Engineer: The target is the immunity protein Imm1 from Streptomyces: MTHDDDGRTTFLFYAPEREPHAWGLDLAALGEALRESFSEVRYKVRQDRTHQGEPYLSFWAATDEGTEYDGTATVHGRDCVMLADTTAGEAAPFLLWLRDTYLPTPDLVRFSSESAVEQGIETDWRLPADGDTARVADELRHHLSVMEGA

The starting design is a 91-residue minibinder: EEFDFKDIEKFLEGTPPGARILAMFLLRRLAELVEEKEGGKDKKKARKKFEKKMKKFMRILMVLMDTGGISSSQLSQIMMFVMELDKEFNR

How does it sit?

Analyst: Helix 2 lies across the target's strands, with I21 and F25 near target M82, and R28, R29 and E32 pairing with target D48, D70 and R46. Helix 3 meets target E114, V117 and E118, while the binder's N-terminus rests by the target's D48 loop. These structures and all changes in binding are predictions, not measurements.

Engineer: We begin with D to S at position 4 and I to V at position 21. D4 touches target T50, and I21 touches target L12, C80 and M82. What happens?

Analyst: The pair is predicted to be neutral, so the start remains our reference, the best design so far, on which each round builds. S4 hydrogen-bonds to target Q52, while the shorter valine only grazes its patch.

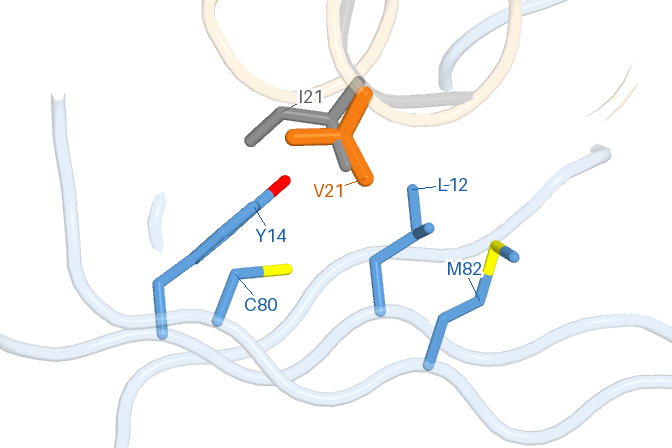
I to V at position 21, with the old side chain gray, the new one orange and target L12, C80 and M82 blue. Dashes in these pictures mark polar contacts in a single prediction; only those that persist from model to model count as bonds in the text.

Engineer: What about E to W at position 32 and K to Y at position 56? The originals form salt bridges with target R46 and E114, and E32 hydrogen-bonds to target Y56 and S58.

Analyst: Predicted binding is much weaker. Both rings still touch the target, but the two salt bridges and E32's hydrogen bonds disappear, which probably explains it.

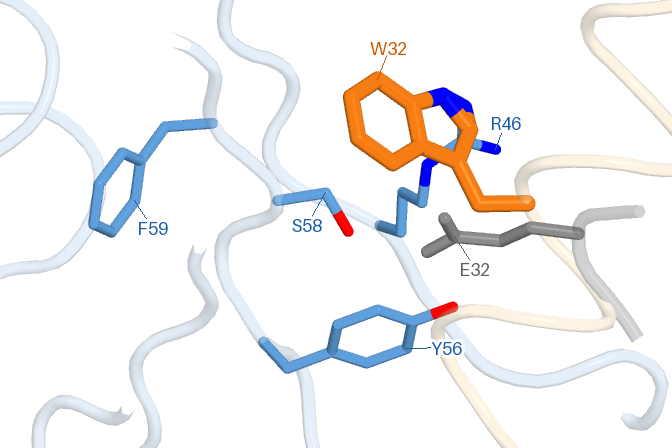
E to W at position 32, beside target R46, Y56 and S58.

Engineer: And R to Y at position 28? R28 pairs with target D48 and leans on target Y56.

Analyst: The predicted effect is positive, and this becomes the reference. Y28 keeps the Y56 contact without the salt bridge, while binder P17 reaches target Y14 and A19 reaches target V117 and E122. The ring may let helix 2 settle better.

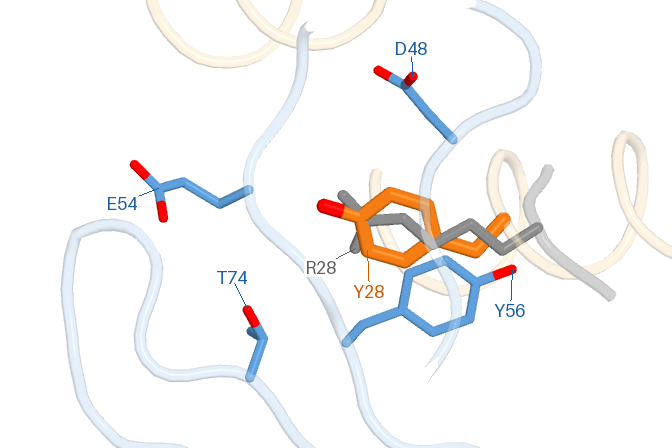
R to Y at position 28, near target D48, E54 and Y56.

Engineer: Next come K to L at position 56, R to I at 59, I to W at 60 and V to I at 63. These residues cover target E114, V117 and E118.

Analyst: Predicted affinity is far lower. The binder cannot be placed reliably, so there are no contacts to explain the loss.

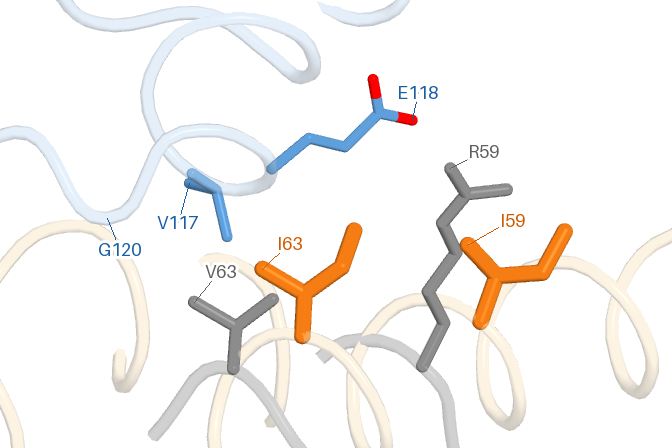
V to I at position 63 and R to I at 59, near target V117 and E118.

Engineer: How about P to R at position 17 and V to S at position 63? They currently touch target Y14 and E118, respectively.

Analyst: This is predicted to weaken binding greatly. S63 still meets E118. R17 pairs with target D124 but approaches the positive target R78, and binder A19 loses its contacts. Repulsion may contribute, though neither mutation is isolated.

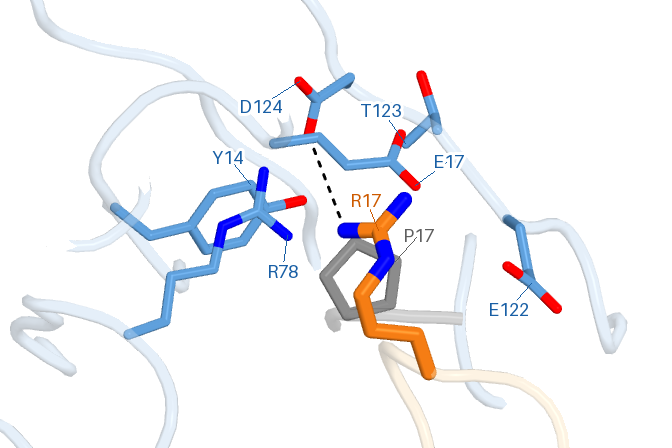
P to R at position 17, near target Y14, R78 and D124.

Engineer: And F to Y at position 25? F25 covers target T72, A73, T74, C80 and M82.

Analyst: Predicted binding is about unchanged, so F25 stays. Tyrosine keeps T72 and M82, and its hydroxyl seems to add nothing.

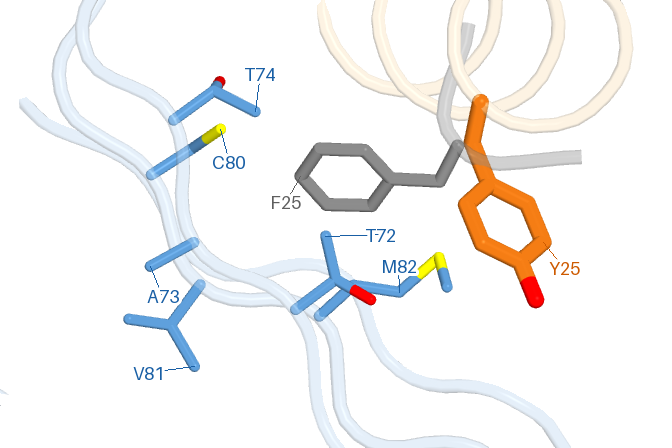
F to Y at position 25, over target T72, C80 and M82.

Engineer: This round combines F to M at position 5, K to Y at 6, P to R at 17 and F to H at 25. On the target, F5 touches D48, K6 grazes Q52, P17 meets Y14 and F25 covers the T72 patch.

Analyst: The combination is predicted to be deleterious. Y6 and R17 add contacts, but R17 again nears target R78, binder G18 and A19 lose backbone bonds to target E122, and H25 covers less of its patch. Those costs may outweigh the gains.

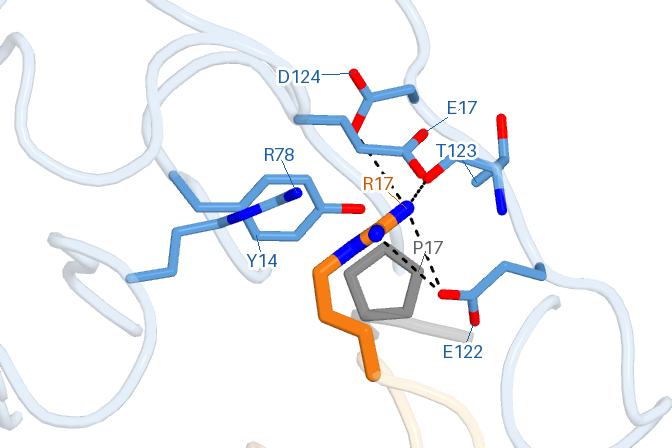
P to R at position 17, with target R78, E122 and D124.

Engineer: What of R to W at position 20 and Y to V at position 28? R20 sits near the like-charged target R78, and Y28 against target Y56.

Analyst: The predicted effect is strongly negative. W20 finds no stable partner, while V28 still touches Y56. Valine's smaller size and poor fit in helices could matter, but so could the tryptophan.

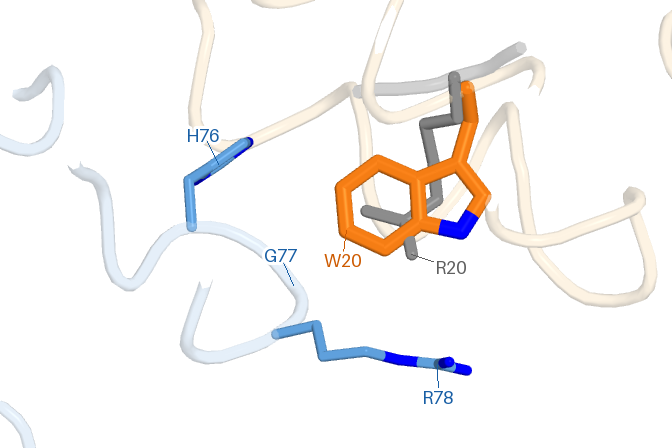
R to W at position 20, near target H76 and R78.

Engineer: Then D to T at position 4 and F to M at position 25? D4 skims target T50 and Q52, and F25 lies on the T72 patch.

Analyst: Predicted affinity is higher, and both enter the reference. Flexible M25 covers the same patch. T4 rests on target H51 and Q52, while binder F5 and Y28 hydrogen-bond to the backbone of target H51 and E54, respectively. A better grip on that loop is a plausible cause.

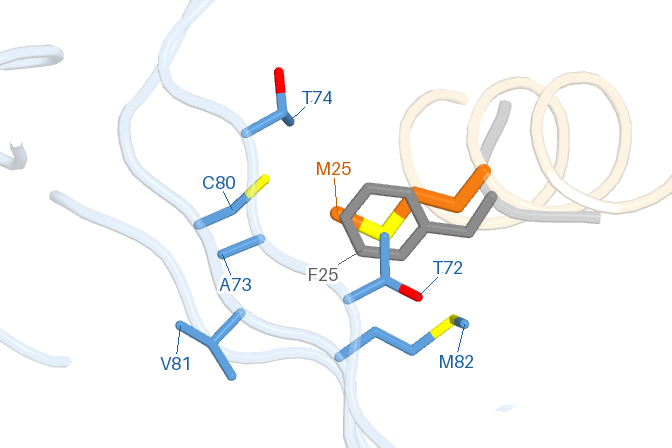
F to M at position 25, over target T72, T74 and M82.

Engineer: And E to D at position 36 with E to Q at position 84? E36 grazes target R46, and E84 has no lasting contact.

Analyst: They are predicted to be neutral and are not kept. D36 forms a salt bridge with R46, perhaps adding little because it is exposed to water. Q84 stays off the target.

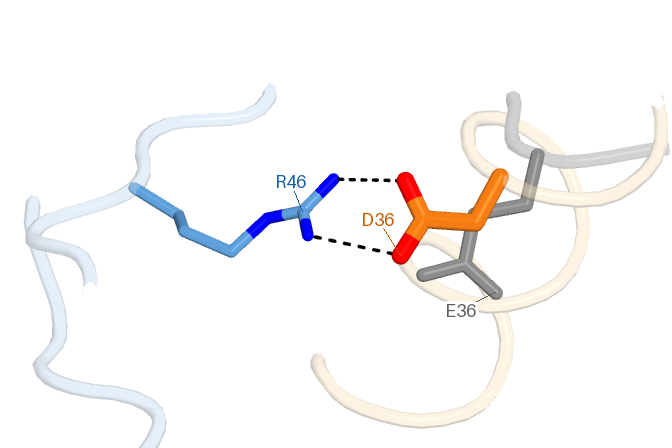
E to D at position 36, beside target R46.

Engineer: Now P to A at position 16, I to P at 21, V to T at 63 and F to N at 81. Their target partners are E122, the L12 patch, E118 and H51, in that order.

Analyst: Predicted binding is weaker. N81 leaves H51, and binder F5 loses its backbone bond there. P21 still reaches the L12 patch, though proline may distort helix 2.

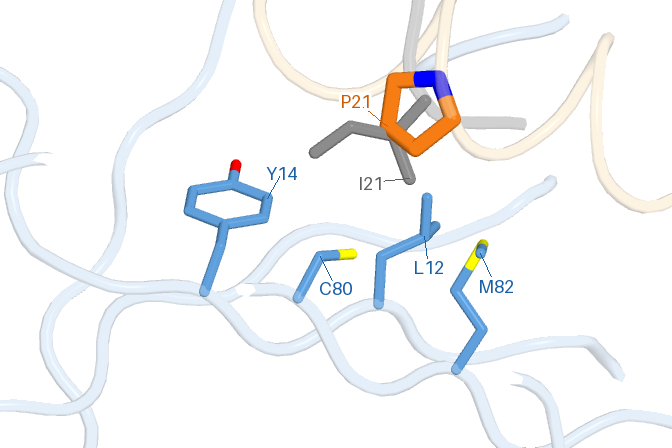
I to P at position 21, near target L12, C80 and M82.

Engineer: What about K to N at position 56 and L to F at position 85? K56 pairs with target E114, and L85 brushes target H51.

Analyst: Predicted affinity is similar, and the reference stands. N56 gives up the salt bridge while F85 settles against H51, possibly offsetting it.

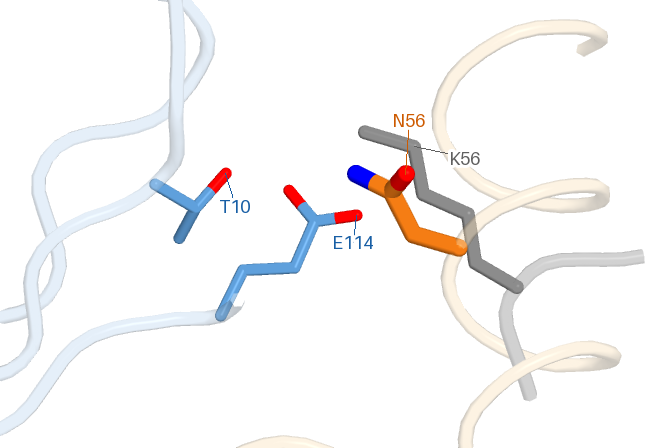
K to N at position 56, near target T10 and E114.

Engineer: And K to R at position 56, starting from that same E114 pairing?

Analyst: The predicted effect is neutral, so lysine stays. Arginine keeps the bridge and hydrogen-bonds to target T10, apparently an equivalent arrangement.

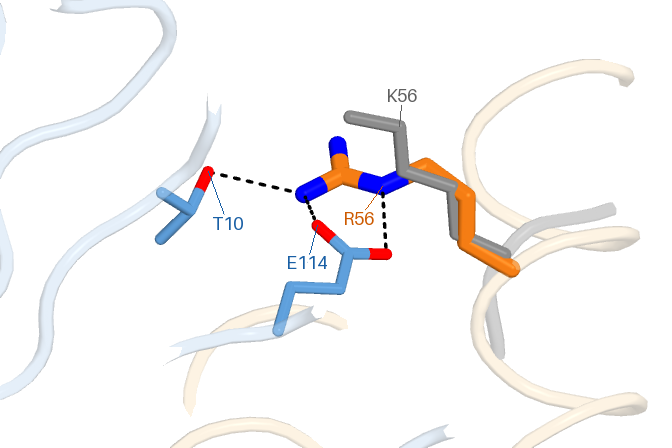
K to R at position 56, near target T10 and E114.

Engineer: Next are T to R at position 4, E to P at 9, Y to F at 28 and E to K at 35. T4 touches target H51 and Q52, E9 and Y28 hydrogen-bond to target H76 and E54, and E35 has no stable partner.

Analyst: These are predicted to be highly deleterious. Both hydrogen bonds vanish, R4 makes no lasting contact, and binder F5 lets go of H51. The loop grip seems to unravel, perhaps helped by proline in helix 1.

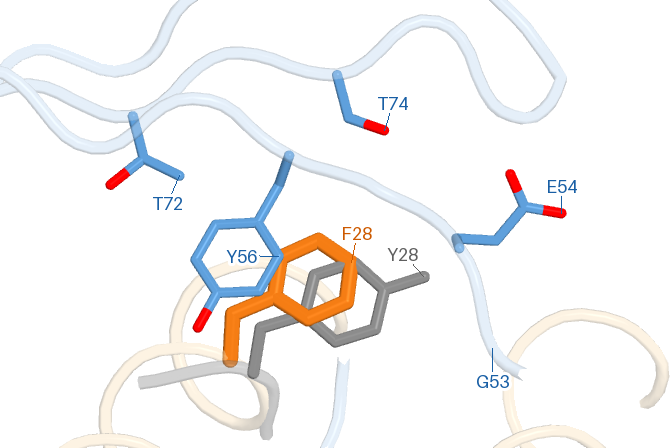
Y to F at position 28, near target E54, Y56 and T74.

Engineer: How do F to S at position 5 and A to K at position 31 fare? F5 lies against target D48, H51 and G53, while A31 skims D48 and H51.

Analyst: They are predicted to weaken binding. K31 pairs with D48, but S5 hardly reaches the loop and binder T4 loses its hold. The large side chain probably helps anchor this segment.

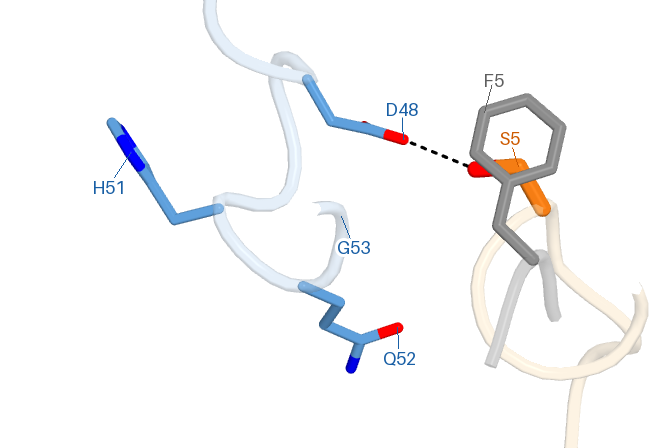
F to S at position 5, near target D48, H51 and G53.

Engineer: Consider G to A at position 18, I to M at 21, E to D at 36 and E to A at 51. G18's backbone bonds to target E122, I21 touches target L12, Y14 and C80, E36 grazes target R46, and E51 has no lasting contact.

Analyst: Predicted binding is stronger, making this the reference. M21 reaches target Y14, R78 and C80, and D36 pairs with R46, though A18 loses the E122 bond. Binder Y28, R29 and E32 gain contacts, suggesting a better-seated helix, but no single mutation can take the credit.

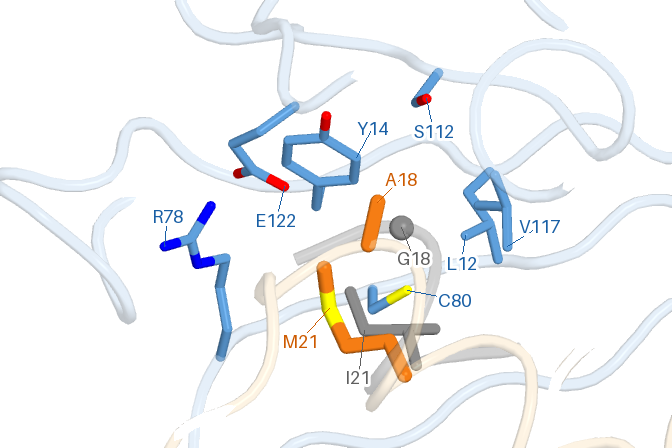
I to M at position 21 and G to A at 18, near target Y14, R78, C80 and E122.

Engineer: And E to K at position 13, which has no stable target partner?

Analyst: Predicted affinity hardly moves, so E13 stays. K13 likewise sits off the target, and contacts gained elsewhere bring no evident benefit.

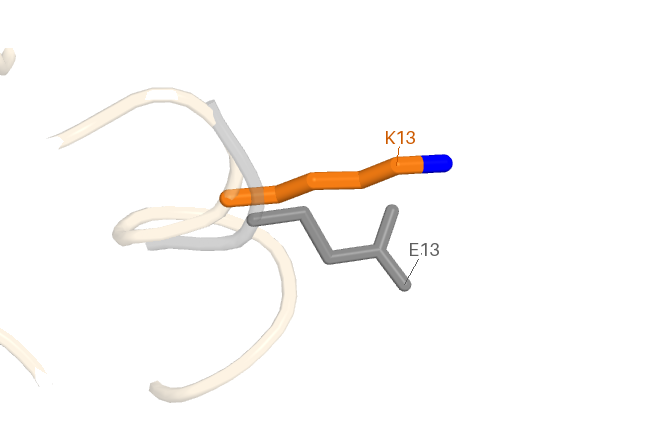
E to K at position 13, with no target residue near enough to draw.

Engineer: What about E to K at position 9, D to E at 36, K to R at 52 and F to H at 81? Their target partners are H76, R46, D85 and H51, respectively.

Analyst: The predicted effect is negative. E36 and R52 keep their salt bridges, but K9 switches to target D48, H81 leaves H51, and binder T4 and F5 lose contacts there. A disturbed loop grip is again the likely cause.

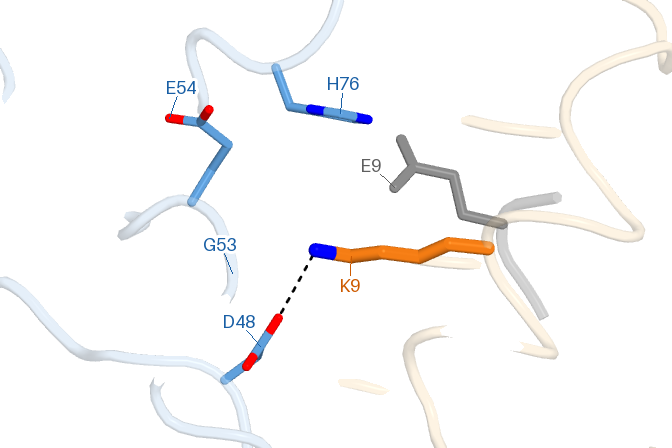
E to K at position 9, near target D48 and H76.

Engineer: Which design is best overall?

Analyst: The reference carrying T4, A18, M21, M25, Y28, D36 and A51, with predicted binding far stronger than the start's: EEFTFKDIEKFLEGTPPAARMLAMMLLYRLAELVEDKEGGKDKKKARKKFAKKMKKFMRILMVLMDTGGISSSQLSQIMMFVMELDKEFNR

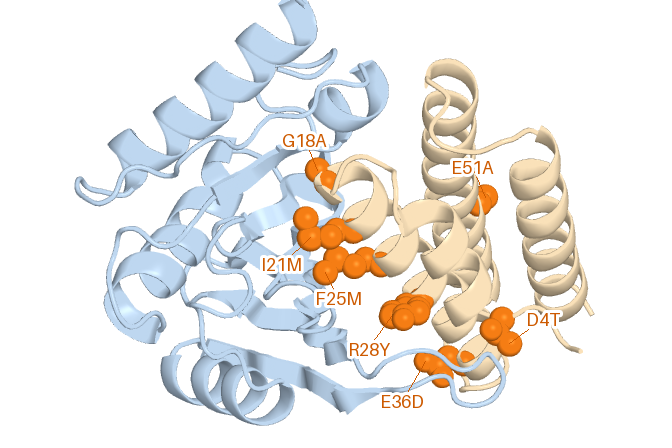
The final complex, with the target pale blue, the binder pale orange and side chains changed from the start as orange spheres.

Engineer: So what does this target want?

Analyst: The predictions favor a helix laying nonpolar side chains across the target's strands, here M21, L22 and M25, with Y28 touching target Y56 and bonding to the E54 backbone. Complementary charges surround them: binder R29 for target D70, and acids at 32, 35 and 36 for target R46. On helix 3, I60 and V63 meet target V117 and E118, while K52, K56 and R59 face target acids, although position 56 tolerates some change.

They also favor holding the target's H51 loop with a small polar T4 and aromatic F5 and F81, with E9 bonding to target H76. They suggest avoiding loss of that grip, proline at 9 or 21, arginine at 17 beside target R78, and replacing several charged interface residues with bulky uncharged ones. Those warnings all come from combined mutations, so each one's share is uncertain.